Substitutions in a minibinder against a Streptomyces DUF7848 protein

The target was a DUF7848 domain-containing protein from Streptomyces.

Target sequence: MEIQITGIRKHVAECVTETAGKACGIRSSVWEAPTQLNHWIRAHAGETGHTKYKKHTEEPVSTSPKRAE

Starting binder sequence: SLFDRLSTNKKNDAIAFLLSVAEEIGEELGEEEEAKKVVEALHKGQNIEAFKRFYKKHKKKSEEKAEKAVKKNMKAMSDESEEVKAVIKEILS

Predicted complex (target, then binder):
Amino acid sequence: MEIQITGIRKHVAECVTETAGKACGIRSSVWEAPTQLNHWIRAHAGETGHTKYKKHTEEPVSTSPKRAE
Amino acid sequence: SLFDRLSTNKKNDAIAFLLSVAEEIGEELGEEEEAKKVVEALHKGQNIEAFKRFYKKHKKKSEEKAEKAVKKNMKAMSDESEEVKAVIKEILS
Repeated sequence: MEIQITGIRKHVAECVTETAGKACGIRSSVWEAPTQLNHWIRAHAGETGHTKYKKHTEEPVSTSPKRAE
Repeated sequence: SLFDRLSTNKKNDAIAFLLSVAEEIGEELGEEEEAKKVVEALHKGQNIEAFKRFYKKHKKKSEEKAEKAVKKNMKAMSDESEEVKAVIKEILS
């Protein structure tokens, strides 16, 4: 059984800053590179003063039977 | 403007695109100090007009380098981000 990468990595930023016990929860659009994700975080922080973030990365994969050749 | 109609997260996506383009143009053309001022203007007040002036000026100097920066950042944006892409295309027009 082999694992194959079937797509490009996708990145999403999430603001996880809590104010008065409520999480902001706002997410960026999906980006295929981390540089623009960092710019999104800086822009959101500049507008809101929010300081806590998560980055989510998704990498599509599939499996296939290994064949003898 | 089309930018003002975007939700907050999508406004920040558009700003992230413009920041990356400004930095890349500044680096490629040796105009890092001018690009830094545009970056600050985008951060401090989402000053799209400061970016537009910078982009138009440097596109005249080197259309190839300006278009390369735009193309790279468009490719980095997901195909599902059509609303943000439409706003960016208006800004660059």

All structures and binding outcomes here were predicted by computation, and none was measured in an experiment.

The first variant, p.Ile15Tyr/p.Ala16Glu, ranked far worse than the starting design. In the binder's first helix, Ile15 had rested on target Ala43, and Ala16 on target His39 and Trp40. The variant could not be placed reliably, so its contacts were unknown. Forcing a long, charged glutamate into an alanine-sized space against aromatic rings was a plausible cause, though the tyrosine may have contributed.

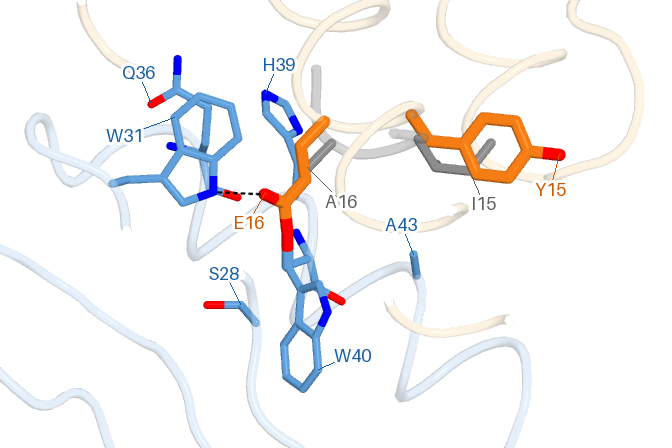
The p.Ile15Tyr/p.Ala16Glu substitutions, with old side chains in gray, new ones in orange, and target residues including His39, Trp40 and Ala43 in blue. Dashes in these pictures mark polar contacts in a single prediction; the description keeps to bonds found in a majority of the models.

With p.Gln46Leu/p.Asn73Gln, the design came out behind the start in the prediction. Binder loop residue 46 lost its marginal contact with target Glu47, while Gln73, in the fourth helix, kept the hydrogen bond to target Gln36. Binder Thr8 and Asn12 gained contacts, but Phe17 came off target Trp31. The longer amide may have needed a shift to keep its bond, although neither substitution was tested alone.

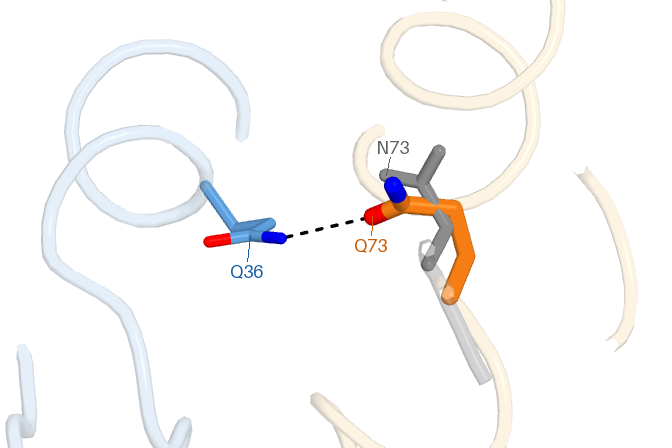
The p.Asn73Gln substitution beside target Gln36.

The substitution p.Asp4Asn was predicted to be harmless, and the start remained the best design so far. Neither side chain at this binder loop position made a lasting contact with the target, which probably explained why the charge mattered little. Binder Asn9 stopped packing against target Ile26 at no evident cost.

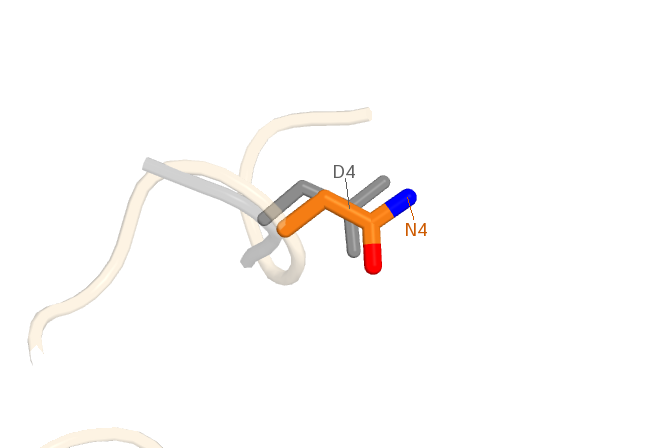
The p.Asp4Asn substitution, with no target residue near enough to be drawn.

Next, p.Asn12Leu ranked better and was carried forward. In the binder's first helix, leucine lay against target Trp40, Ala43 and His44 just as asparagine had, and binder Asp13 gained packing against target Ser28. Leucine probably suited these rings and the methyl group because it could cover them without burying an amide that lacked a hydrogen bond to the target.

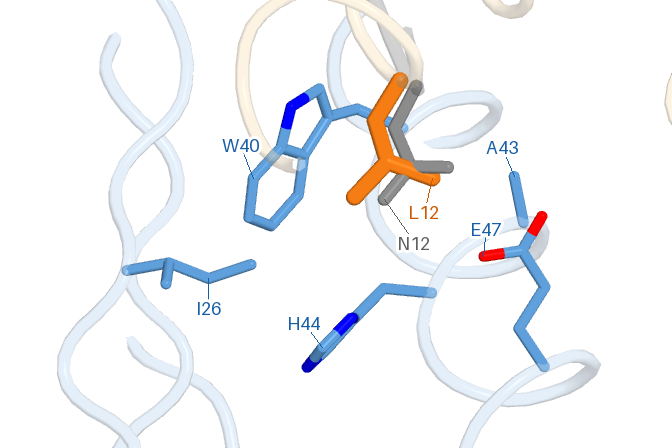
The p.Asn12Leu substitution among target Trp40, Ala43 and His44.

Combining a reversion with a change in the fourth helix, p.Leu12Asn/p.Ala76Phe gave a far poorer predicted binder than the best design so far. Binder Phe76 kept alanine's backbone hydrogen bond with target Glu32 and added packing against target Ala33 and Gln36, but binder Asp13 lost target Ser28 and binder Phe17 lost target Trp31. Giving up Leu12 probably explained part of the drop, leaving the phenylalanine's share uncertain.

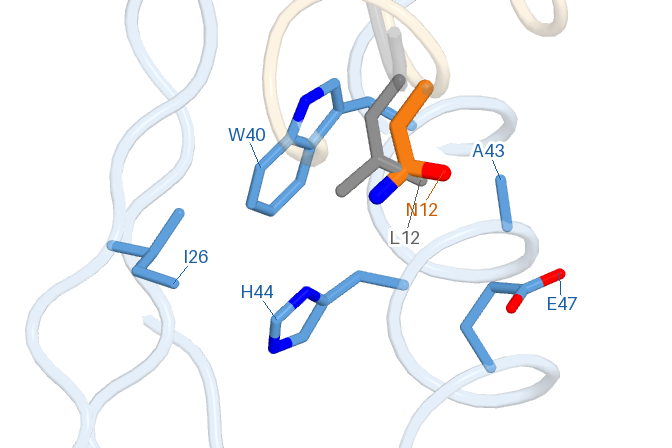
The p.Leu12Asn substitution among target Trp40, Ala43 and His44.

The substitution p.Asn9Ser was predicted to stabilize the complex and joined Leu12 in the best design so far. Like asparagine, this serine in the first helix hydrogen-bonded to the backbone of target Arg27 and used its own backbone to bond with target Trp40. Binder Ser9 and Thr8 now also packed against target Ile26, although the contact between binder Asp13 and target Ser28 disappeared. The shorter side chain may have let the helix settle closer to the target loop.

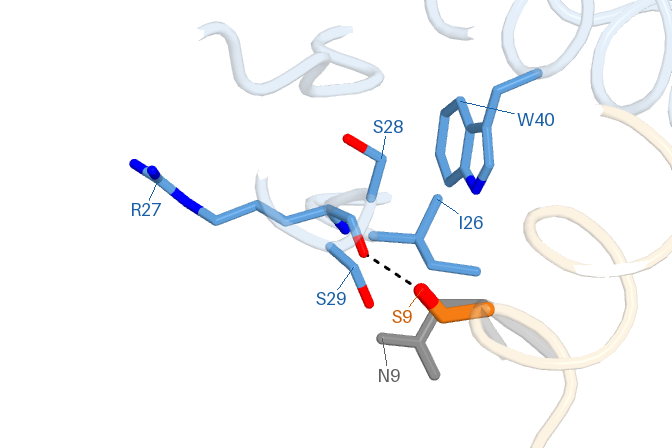
The p.Asn9Ser substitution near target Ile26, Arg27 and Trp40.

The pair p.Leu19Ala/p.Ser78Gly came out ahead in the prediction, and both substitutions were kept. Binder Ala19 still met target His39 from the first helix. In a binder loop, Gly78 retained the backbone hydrogen bond with target Val30 but gave up serine's packing there. Binder Ile15 and Ala16 gained packing against target Ala43 and Gln36, respectively, and binder His43 formed a hydrogen bond to target His39. Smaller side chains may have allowed a closer fit, but neither substitution could be credited separately.

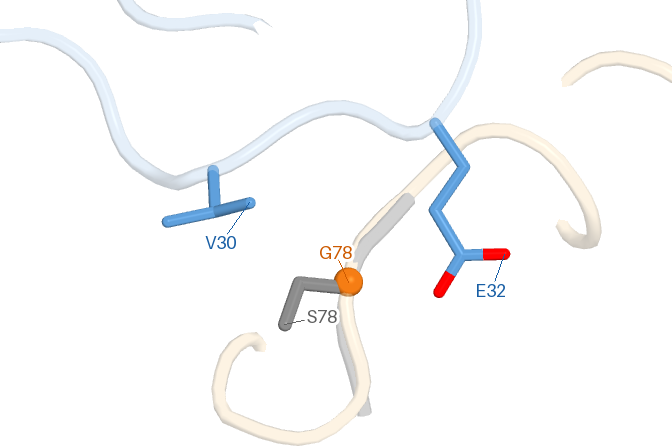
The p.Ser78Gly substitution beside target Val30 and Glu32.

On that background, p.Phe17Ile/p.Ser20Leu was predicted to destabilize the complex greatly and was dropped. Both positions, in the first helix, had only grazed the target. Now Ile17 packed against target Trp31, and Leu20 against target Thr35, Gln36 and His39. However, binder Asn73 lost its hydrogen bond to target Gln36, and binder Asp13 its packing against target Ser29. The added nonpolar contact may have displaced more useful interactions.

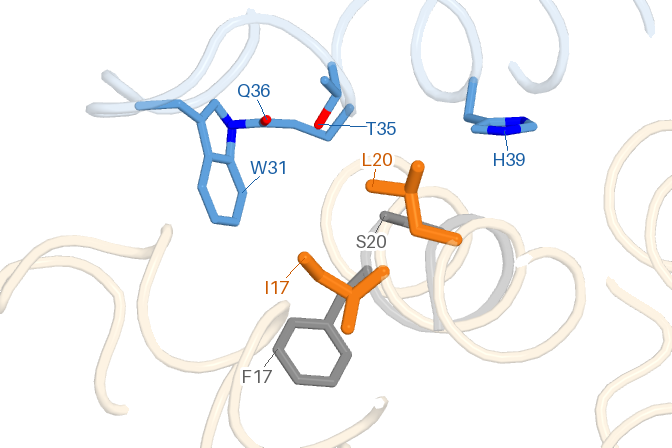
The p.Phe17Ile/p.Ser20Leu substitutions with target Trp31, Thr35, Gln36 and His39.

The variant p.Ser20Asn/p.Asn73Gln ranked far worse. Binder Asn20 pressed against target Gln36, which serine had only brushed, and binder Gln73 kept the hydrogen bond to that same residue, while binder Ala16 lost contact with it. Both side chains had grown, so crowding around target Gln36 was a reasonable inference, consistent with the earlier variants at these positions.

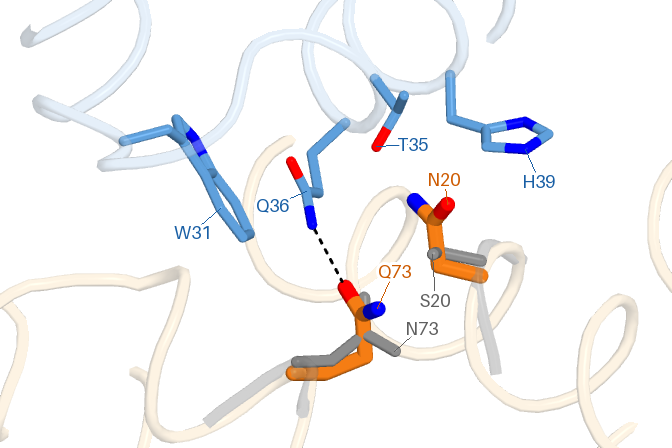
The p.Ser20Asn/p.Asn73Gln substitutions with target Trp31, Thr35, Gln36 and His39.

For p.Asp13Glu/p.Asn73Phe, the result was a far poorer predicted binder. From the first helix, Asp13 had hydrogen-bonded to target Ser29, Trp31 and Trp40, and to the Ser29 backbone. Glutamate kept only the side-chain bond to Ser29 and packing against Trp31. Binder Phe73 lay against target Thr35 and Gln36 and bonded to Gln36 through its backbone, having no side-chain amide. Binder Thr8 and Ser9 also left target Ile26, and Ser9 lost its bond to target Arg27, suggesting that one or both larger residues had pried the helix from the target loop.

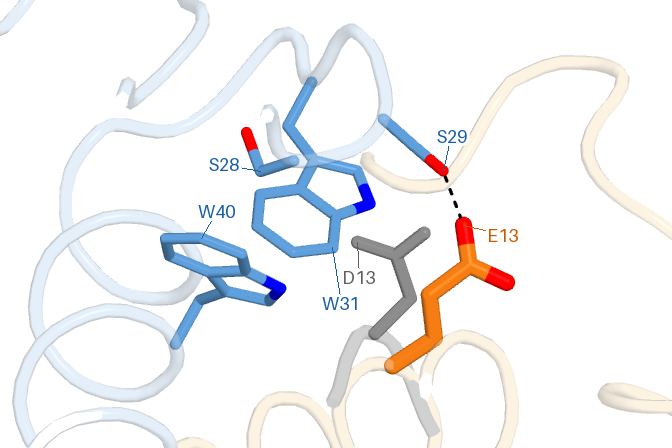
The p.Asp13Glu substitution near target Ser29, Trp31 and Trp40.

In the binder's second helix, p.Val39Lys left the ranking about the same and was not kept. Valine and lysine both only skimmed target His39, so this position probably lay far enough toward the rim to accept a charge. Binder Ala16 lost its packing against target Gln36 without an apparent penalty.

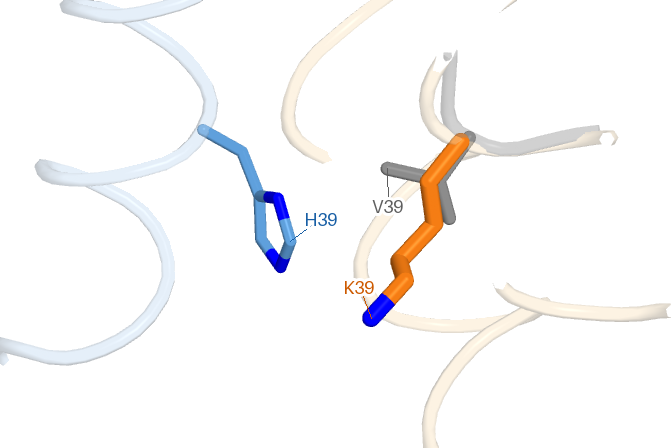
The p.Val39Lys substitution beside target His39.

The substitution p.Leu12Asp came out about level in the prediction, so leucine stayed. Aspartate kept the packing against target Trp40, Ala43 and His44 and added a hydrogen bond to that histidine. Elsewhere, binder Asp13, Glu80 and Ser81 gained contacts, while Ser9 and Ala16 lost some packing. The new interactions may have offset the cost of burying a charge, so the site did not seem strictly to require a hydrophobic residue.

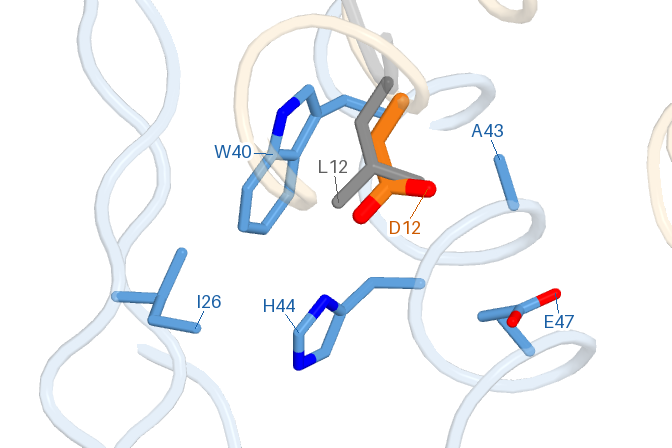
The p.Leu12Asp substitution among target Trp40, Ala43 and His44.

Together, p.Thr8Leu/p.Lys75Arg were predicted to be harmless but were not carried forward. Leucine took over threonine's packing against target Ile26 from the first helix, and arginine in the fourth helix stayed at the fringe of target Glu32, as lysine had. Neither the greasier side chain nor the different basic group found a new partner.

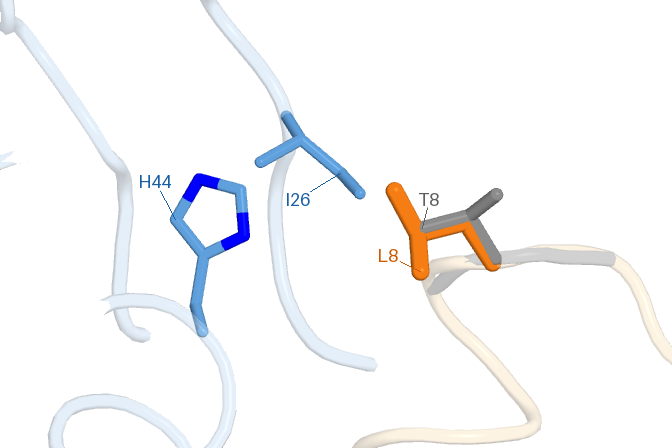
The p.Thr8Leu substitution near target Ile26 and His44.

The variant p.Ile15Phe/p.Lys44Ser ranked about the same and was set aside. Binder Phe15 rested on target Ala43, as isoleucine had. In the second helix, Ser44 lost lysine's faint contacts with target Gly46 and Glu47, while binder Gln46 gained a hydrogen bond to that glutamate. An aromatic ring apparently fitted at binder position 15, which made Glu16 the likelier culprit in the first variant without proving it.

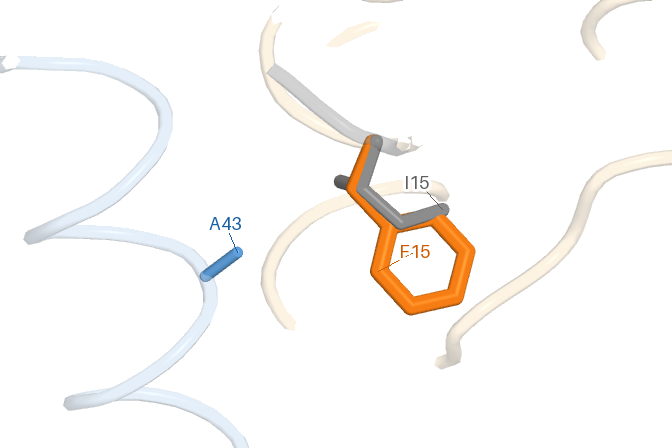
The p.Ile15Phe substitution beside target Ala43.

The pair p.His43Gln/p.Ala76Lys was predicted to be harmful. In the second helix, Gln43 preserved the hydrogen bond to target His39 and the packing against target Arg42 and Ala43, but no longer packed against His39. Binder Lys76 kept the backbone bond with target Glu32 while trading target Trp31 for Ala33, and binder Phe17 gained contact with that tryptophan. Losing either the histidine ring or the alanine's close fit could have accounted for the decline.

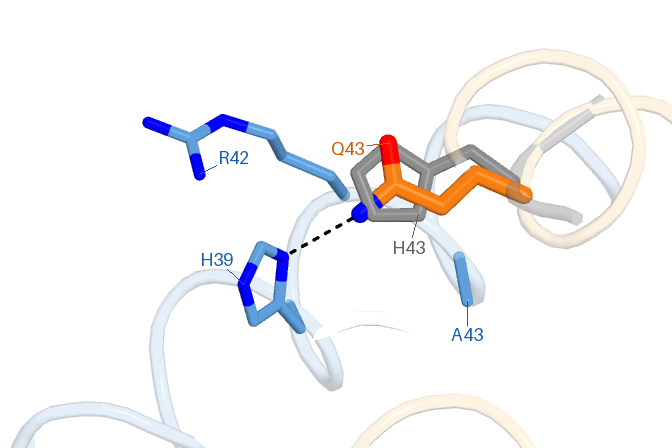
The p.His43Gln substitution with target His39, Arg42 and Ala43.

In the loop after the binder's second helix, p.Gly45His made no appreciable difference to the ranking. Glycine had lain just within reach of target Glu47, whereas histidine had no persistent partner, and binder Gln46 lost its packing against that glutamate. This edge of the interface seemed to contribute little, and glycine stayed.

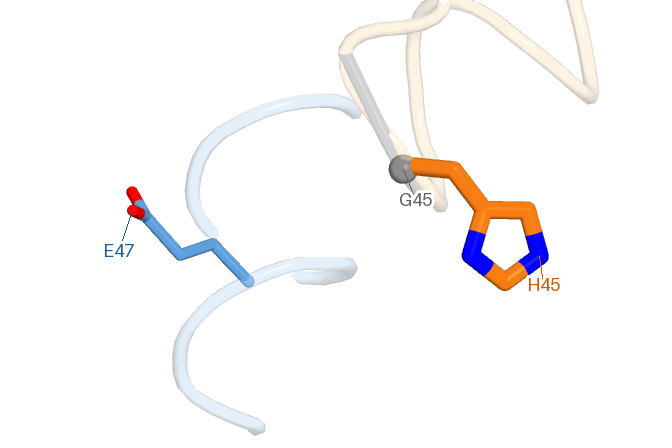
The p.Gly45His substitution near target Glu47.

With p.Asp13Tyr, the design was a roughly equal predicted binder, and aspartate was retained. Tyrosine replaced aspartate's hydrogen-bond network with packing across target Ser29, Val30, Trp31 and Trp40 and a bond to the Val30 backbone. Binder Ser20 gained a hydrogen bond to target Gln36, binder Ala16 shifted from Gln36 to target Trp31, and binder Met77 lost that tryptophan. Broad aromatic contact may have compensated for the polar bonds given up.

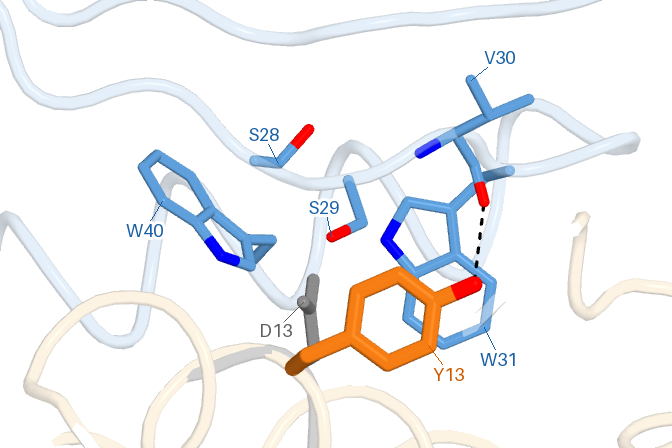
The p.Asp13Tyr substitution among target Ser29, Val30, Trp31 and Trp40.

The substitution p.Gly45Asn was predicted to be harmless and was not adopted. As with histidine, the binder loop lost both glycine's slight contact with target Glu47 and the packing by Gln46, again suggesting that these were dispensable.

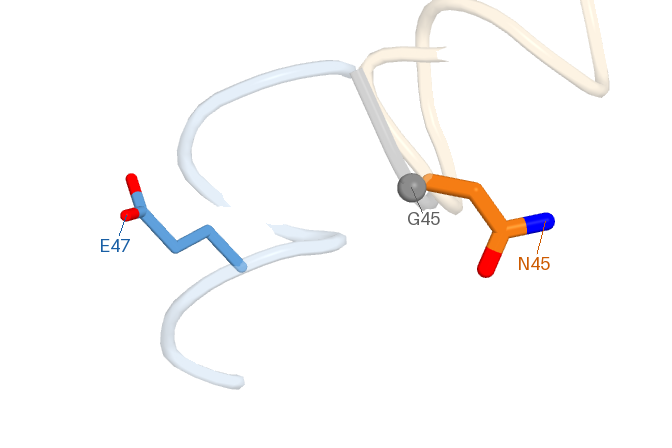
The p.Gly45Asn substitution near target Glu47.

The variant p.Ala19Ser/p.Gly45Lys ranked about level with the best design so far and did not replace it. Binder Ser19, close to alanine in size, still packed against target His39. Despite its complementary charge, Lys45 formed no lasting contact with target Glu47, and binder Gln46 again came away from it.

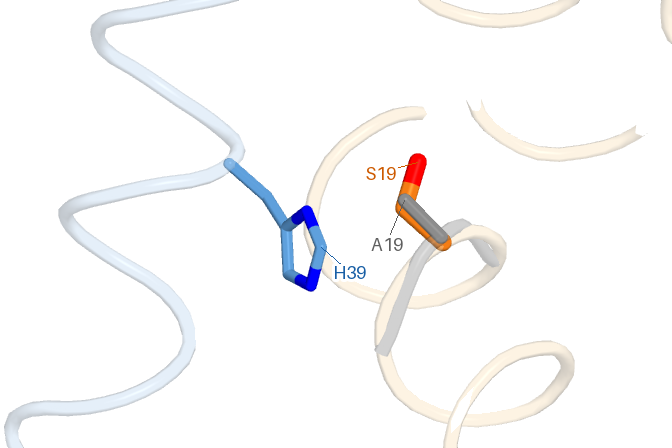
The p.Ala19Ser substitution beside target His39.

The best design overall carried p.Asn9Ser/p.Asn12Leu/p.Leu19Ala/p.Ser78Gly. It ranked far better than the start, and its interface was predicted with confidence.

Final binder sequence: SLFDRLSTSKKLDAIAFLASVAEEIGEELGEEEEAKKVVEALHKGQNIEAFKRFYKKHKKKSEEKAEKAVKKNMKAMGDESEEVKAVIKEILS

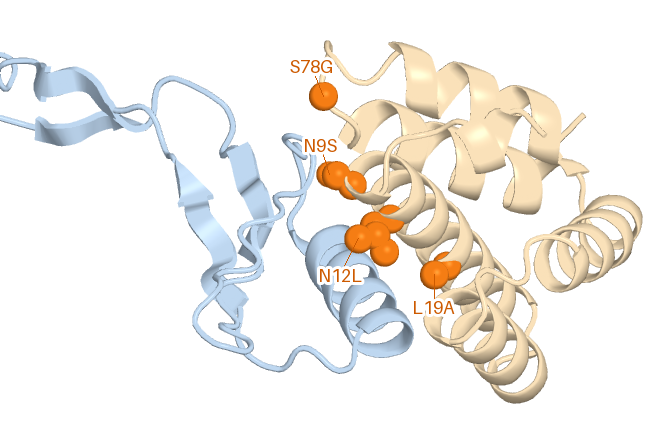
The whole final complex, with the target in pale blue, the binder in pale orange and the side chains that differ from the start as orange spheres.

Against this target, the predictions favored a first helix fitted closely to target His39, Trp40 and Ala43 and to the loop from Ile26 to Trp31. On the binder, that meant a small hydrogen-bonding serine at 9 and leucine rather than asparagine at 12, where an aspartate bonded to target His44 did about as well. Position 13 was served by either aspartate's hydrogen bonds or tyrosine's broad packing, and 15 accepted a branched or aromatic hydrophobe. Small residues were favored at 16, 19 and 20, although that evidence came from paired substitutions.

Around this core, the favored design held target His39 with binder Glu23 and His43, target Gln36 with Asn73, and target Trp31 with Ala76 and Met77, though Glu23 and Met77 were never varied. The backbones of binder Ala76 and Gly78 paired with target Glu32 and Val30. Changes at binder positions 4, 8, 39, 44, 45 and 75 made little difference. The predictions argued against the combinations that enlarged binder residues 16, 20, 73 or 76, even when the bigger side chain added contacts of its own.